The target is an MmcQ/YjbR family DNA-binding protein from Rufibacter.

Target sequence: MPLDHLRTFCLSLPAVSEDVKWDHDLCFSVGGKMFCVASLEPPLTFSLKVPDDQFDELLSQPGVVPAPYLARYKWVLLEEGHPLSERQVTALVRQSYDLIKGKMPKKELKAAGLL

Starting nanobody, numbered sequentially along the chain: QLQLVESGGGLVQAGGSLRLSCTASGSSYLMGWFRQGPGKEREFVAYINWEGDNIYYADSVKGRFTISRDNAKNTLYLQMNSLKSEDTAVYYCAAPRSLLRRDFDVWGKGTRVTVSS

Co-folded model of the target and the binder:
Amino acid sequence: MPLDHLRTFCLSLPAVSEDVKWDHDLCFSVGGKMFCVASLEPPLTFSLKVPDDQFDELLSQPGVVPAPYLARYKWVLLEEGHPLSERQVTALVRQSYDLIKGKMPKKELKAAGLL
Amino acid sequence: QLQLVESGGGLVQAGGSLRLSCTASGSSYLMGWFRQGPGKEREFVAYINWEGDNIYYADSVKGRFTISRDNAKNTLYLQMNSLKSEDTAVYYCAAPRSLLRRDFDVWGKGTRVTVSS
């Protein structure tokens, strides 16, 4: 899956912003909160939040590992060579977006135009 | 290229306090402190994320040291209280190049802290 496909899907979601952070990371955020972080340079690696009950199952797959520094928040990193299809990846990205959005206070959701 | 410069080291009596600073030439999501005592291997001290809501301390310093950062100044701090002779070390500022990387791979030159009895 090329980075442009990931970017296009992330930016199709409501109220998403894209920023290059820390000179190396492409960050996709909803209401100022990250839900997906991707490498700017090949190979594409990216991290996203998953439900607590999916975390261990996803880690059983090759090329899916605990995200650096964010594993205790149930983020996973998808490395080159993971077996997930583009449809599976976009489903995970939408799920991450919904999880991050779902933890936002109603005031923040309203300010981002999500209510 | 990210560069890290530590300052604030010096001689301090046991039970005393010292504040270390690390100025970064750019931003990093995660920043941390490591130290190397005489004849010892380098060990982890603490790290903090960009938002300041993910902070982790080594057990040996928990309750005595406080890590913080000023993102507007690209500066990392370590407030060290109740210092012990075992805290004598060269203290290093470190950061990963990316949130997607596991290792701290950018390092400062270090600042020396000596705790006298």

All structures and binding outcomes here are computed predictions, and none has been measured.

## Variant 1: S98D and L99F

Adding S98D and L99F to the binder should make binding weaker than for the starting design, our first reference. Both positions lie in CDR3, where S98 hydrogen-bonds to target D25 and L99 nestles against target W22, M34, V37 and L70.

The variant cannot be placed reliably on the target. Aspartate may repel D25, and phenylalanine may crowd the leucine's site, but their effects cannot be separated.

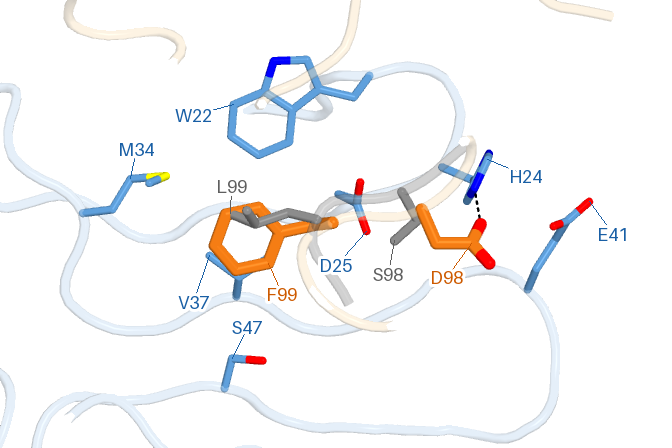
Binder replacements S98D and L99F near target W22, D25, M34 and V37, with old side chains gray, new ones orange and target residues blue. Each close-up shows one of several predicted models, with close polar atoms joined by dashes; the text goes by what most predictions agree on, which may be fewer bonds.

## Variant 2: Y29F and L100A

The modeled complex suggests that Y29F with L100A loosens binding relative to the reference. Binder Y29, in CDR1, rests on target W22, while binder L100 covers target V37, A38, S39, F46 and L77.

No dependable binding mode emerges. Phenylalanine keeps the ring at 29, whereas alanine removes most of a well-packed side chain, so L100A is the likelier cause, though it is not tested alone.

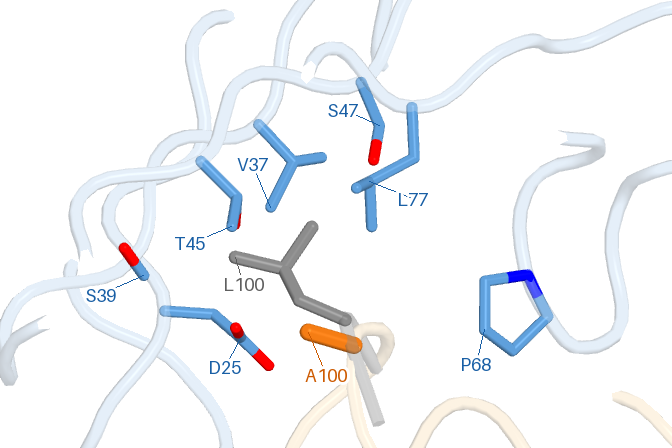
Binder L100A beside target V37, S39 and L77.

## Variant 3: W50P and S98Y

With W50P and S98Y, predicted binding comes out weaker than for the reference. Binder W50, in CDR2, only grazes target W22, while S98 supplies the hydrogen bond to target D25.

The new contacts are uncertain. Proline could distort CDR2, and tyrosine carries its hydroxyl much farther from the backbone than serine does, perhaps overshooting D25.

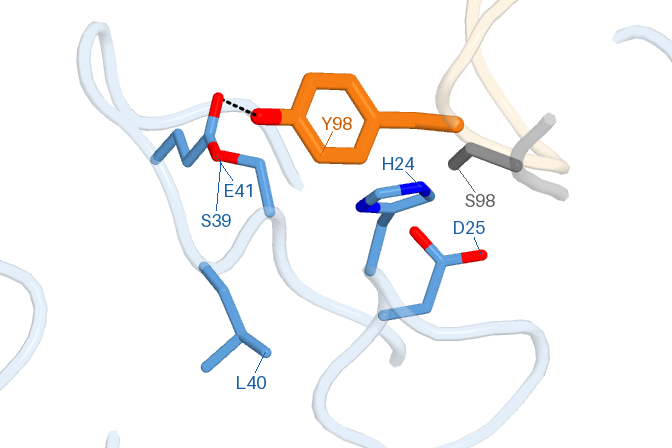
Binder S98Y near target H24 and D25.

## Variant 4: L100M

The predicted binding outlook for L100M is likely negative. The reference leucine lies on the target's strands around V37, F46 and L77, but the methionine variant finds no convincing placement.

Methionine is also hydrophobic, yet longer, unbranched and more flexible. This suggests that the patch selects for shape as well as oiliness. The starting design remains the reference.

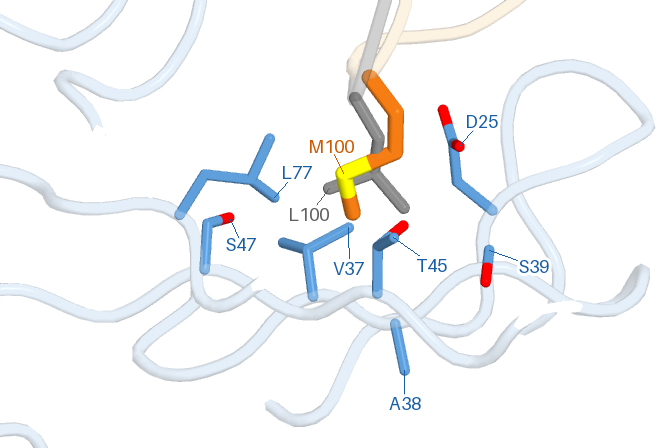
Binder L100M with target V37, A38, S39 and L77.

## Variant 5: W50D

Adding W50D to the binder should make binding tighter. The tryptophan merely brushes target W22, and the aspartate makes no consistent target contact.

The gains appear elsewhere in the binder: the I55 backbone hydrogen-bonds to target R72, Y56 leans on that same arginine, and F104 meets target Y69. Removing a bulky, little-used ring may let the surrounding surface settle closer. W50D is carried forward into the new reference.

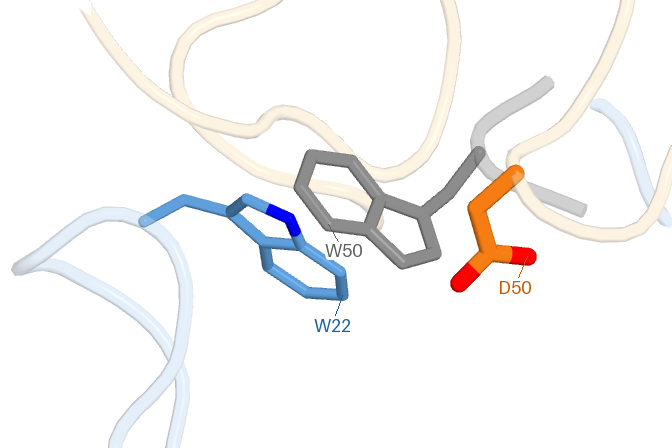
Binder W50D and target W22.

## Variant 6: L100I

Modeling suggests that L100I greatly loosens binding relative to the reference. Leucine's fit against target V37, F46 and L77 gives way to a complex with no reliable arrangement.

Isoleucine has the same atoms but branches closer to the backbone. That shift may spoil the packing or strain the loop, a reminder that a conservative replacement can still be costly.

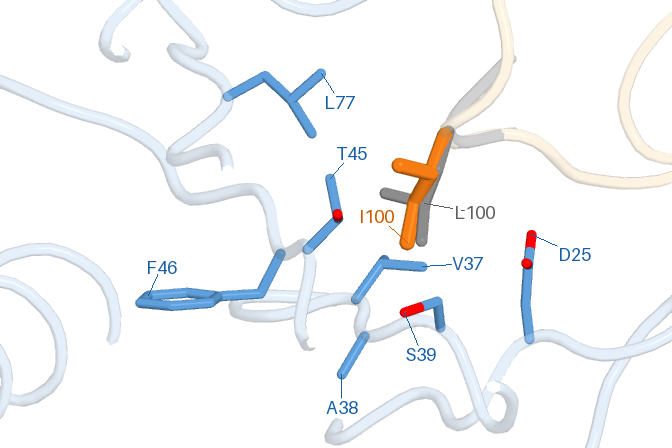
Binder L100I against target V37, F46 and L77.

## Variant 7: Y47R

With Y47R, computed binding comes out far weaker than for the reference. Binder Y47, on the strand leading into CDR2, lies against target Y69.

Arginine trades that aromatic surface for a flexible, charged chain, which might also be repelled by target R72. Both explanations are inferences, since the variant's position on the target is unresolved.

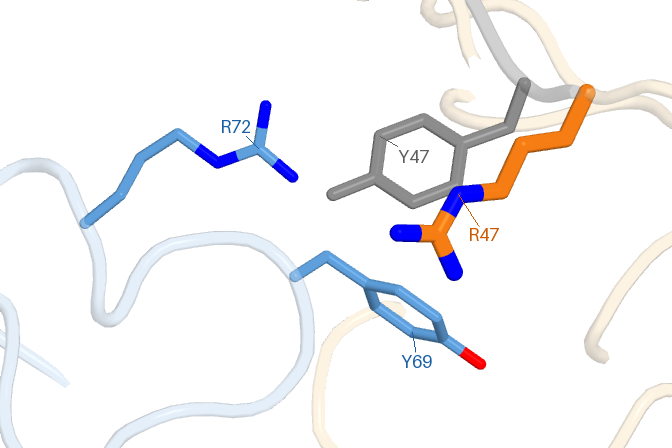
Binder Y47R near target Y69 and R72.

## Variant 8: F104P

For F104P, the predicted effect on binding is likely negative. Binder F104, late in CDR3, presses against target Y69, which proline hardly reaches.

Binder Y47 gains a hydrogen bond to the backbone of Y69, but this apparently does not repay the lost ring contact or any strain from proline. An added hydrogen bond need not mean a better design.

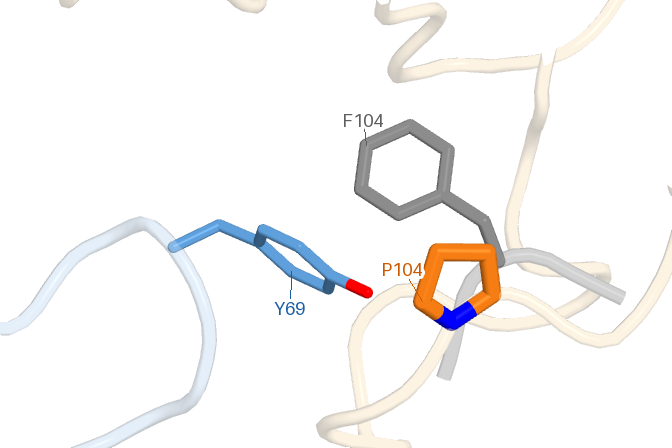
Binder F104P beside target Y69.

## Variant 9: E51Y and D53V

Adding E51Y and D53V to the binder should weaken binding. In the reference CDR2, E51 forms a salt bridge with target K33, and D53 only skims target Y73.

The variant removes both negative charges and has no well-defined docking. Losing the salt bridge is a plausible cause, although valine at 53 could also disturb the loop.

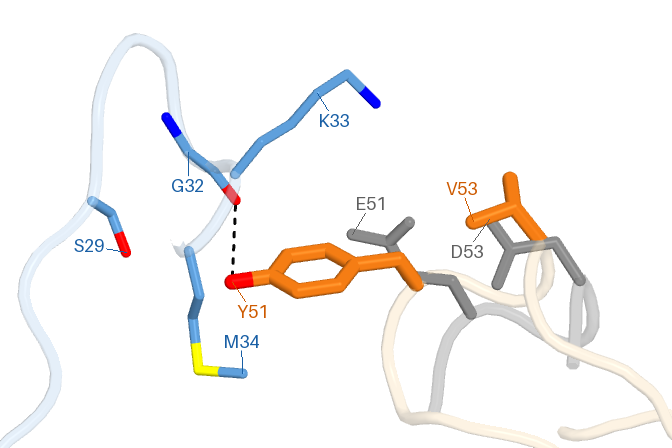
Binder E51Y and D53V with target K33 and M34.

## Variant 10: P96Y and R97H

The model suggests that P96Y with R97H loosens binding sharply compared with the reference. Early in CDR3, P96 contacts target Y69, while R97 lies along target H24 and hydrogen-bonds to it.

No trustworthy contacts can be read for the variant. A bulky ring at 96 may crowd Y69, and histidine may be too short to take over arginine's role.

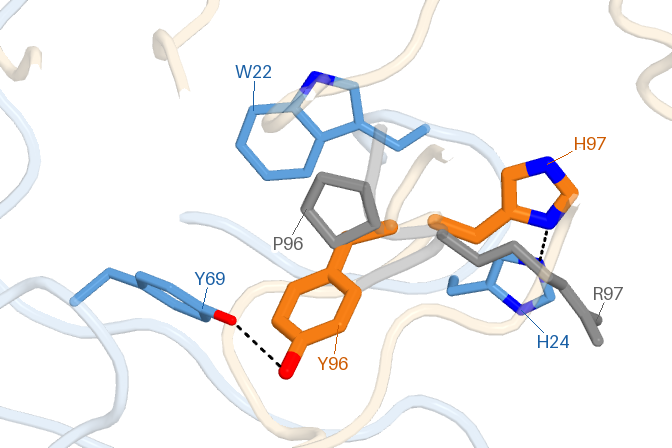
Binder P96Y and R97H among target W22, H24 and Y69.

## Variant 11: D53T and R102K

With D53T and R102K, predicted binding comes out weaker than for the reference. Binder position 53 makes only glancing contact with target Y73, before and after.

At 102, lysine preserves the packing against target P68 and the backbone hydrogen bond to target Y69, but loses arginine's hydrogen bond to the backbone of target P66. Arginine's longer reach may therefore matter, though D53T could share the responsibility.

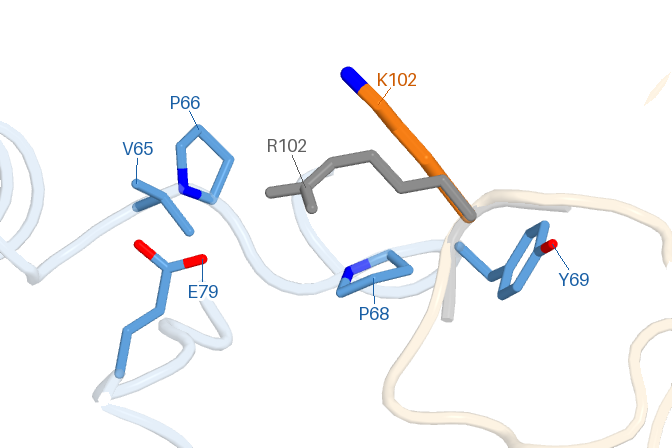
Binder R102K beside target P66, P68 and Y69.

## Variant 12: S98R and L100T

The computed binding outlook for S98R with L100T is strongly negative. The pair alters both the serine that bonds to target D25 and the leucine that covers the neighboring hydrophobic patch, leaving no credible bound arrangement.

Arginine complements D25 in charge but may be too large here. Threonine is smaller and more polar than leucine and, like isoleucine, branches near the backbone.

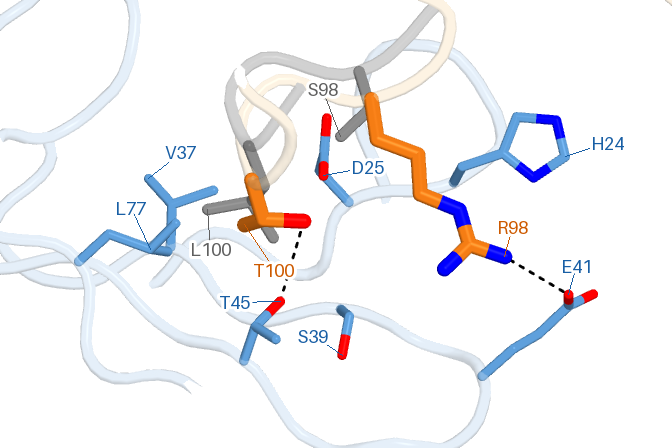
Binder S98R and L100T near target D25, V37, S39 and L77.

## Variant 13: Y29D

Adding Y29D to the binder should make binding much weaker. In the reference, Y29 sits against target W22 and M34; with aspartate, the binder's placement becomes uncertain.

A short, charged side chain probably cannot cover these nonpolar groups, and stripping water from it is costly. Aspartate helps at 50, where the ring it replaces is scarcely engaged, but here the ring is well used.

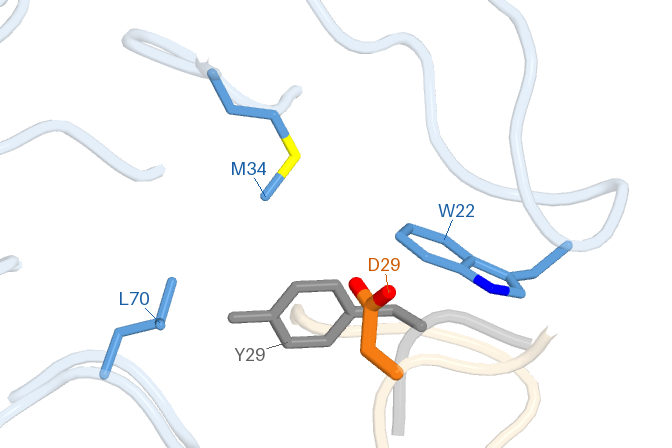
Binder Y29D with target W22, M34 and L70.

## Variant 14: S28F

The modeled complex suggests that S28F tightens binding relative to the reference. At this CDR1 position, serine and phenylalanine alike only brush target W22, and elsewhere binder N54 loses a hydrogen bond to target Y73.

These contacts do not explain the gain. S28F joins W50D in the reference.

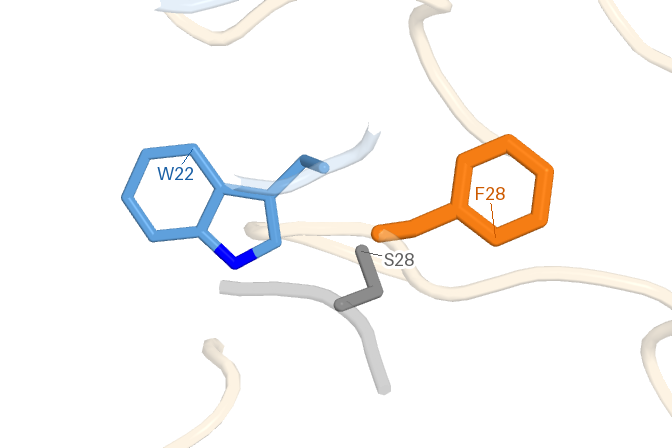
Binder S28F near target W22.

## Variant 15: P96K and R101Y

With P96K and R101Y, predicted binding comes out stronger than for the reference. K96 keeps proline's contact with target Y69, plausibly because its slender chain can lie along the ring. The backbone hydrogen bond from binder R101 to Y69 disappears, and Y101 only lightly meets target H24 and P68.

Other contacts shift too. Binder D50 now rests on target W22, and binder L100 extends its packing to target D25 and S47. Meanwhile, binder L99 leaves target M34, and binder R102 loses its backbone bond to Y69. CDR3 may be seating itself more favorably, but neither replacement can be credited alone. Both are carried forward.

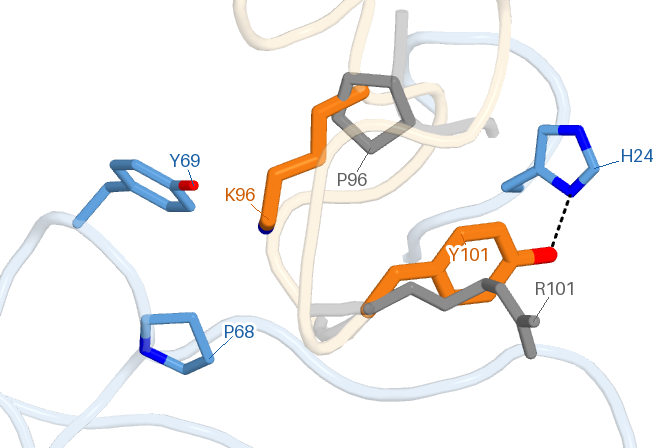
Binder P96K and R101Y with target H24, P68 and Y69.

## Variant 16: F28Q

The predicted binding outlook for F28Q is likely neutral. Glutamine, like phenylalanine, makes only marginal contact with target W22.

Since a polar side chain does about as well, the earlier gain at 28 probably does not require an aromatic ring. The reference keeps F28.

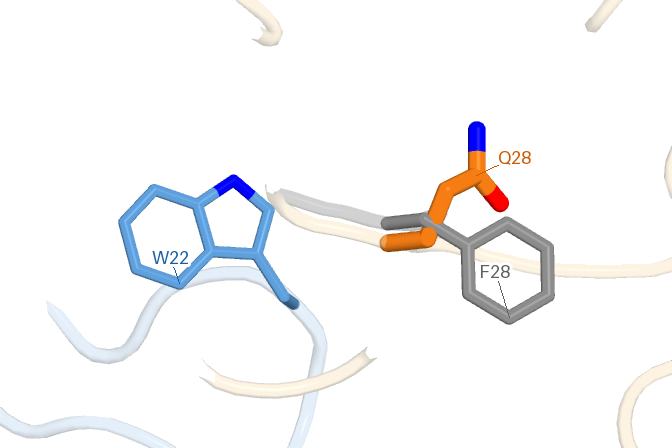
Binder F28Q beside target W22.

## Variant 17: S98Y

Adding S98Y to the binder should make binding far weaker. Serine still hydrogen-bonds to target D25 in the reference, whereas the tyrosine variant has no clear way of binding.

Unlike variant 3, this one isolates the replacement. Together with the paired variants carrying aspartate or arginine, it suggests that position 98 needs a small hydrogen-bond donor. The reference is unchanged.

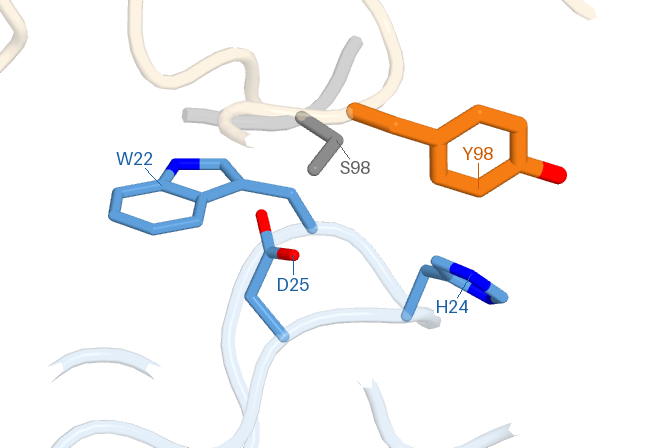
Binder S98Y near target W22, H24 and D25.

## The resulting design

The best design overall is variant 15, which carries S28F, W50D, P96K and R101Y. It is predicted to bind far better than the start, with moderate confidence in the modeled interface.

Final sequence: QLQLVESGGGLVQAGGSLRLSCTASGSFYLMGWFRQGPGKEREFVAYINDEGDNIYYADSVKGRFTISRDNAKNTLYLQMNSLKSEDTAVYYCAAKRSLLYRDFDVWGKGTRVTVSS

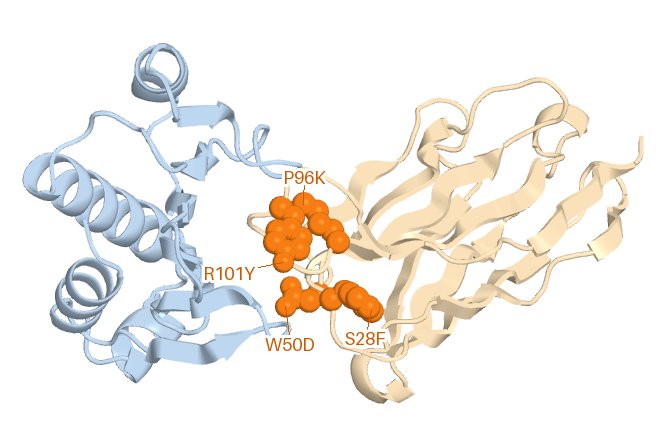
The whole final complex, with the target pale blue, the binder pale orange and side chains that differ from the start as orange spheres.

## What this target wants from a binder

The predictions favor a closely fitted CDR3. A small serine at 98 bonds to target D25, leucine at 99 contacts target W22, V37 and L70, and leucine at 100 covers the strand surface around target V37, F46 and L77.

Around this core, they favor aromatic side chains at binder 29, against target W22, and at 47 and 104, against target Y69. Binder L30, K96 and D103 also gather around Y69, binder R97 meets target H24, and binder N54, I55 and Y56 engage target R72. Aspartate is preferred to tryptophan at binder 50, phenylalanine or glutamine serves at 28, and K96 and Y101 are supported as a pair.

The predictions argue against bulk at binder 98, even close relatives of leucine at 100, charged replacements for the rings at 29 and 47, and proline at 104. They also lean toward keeping binder E51, R97, L99 and R102, more tentatively because each is changed only alongside another residue.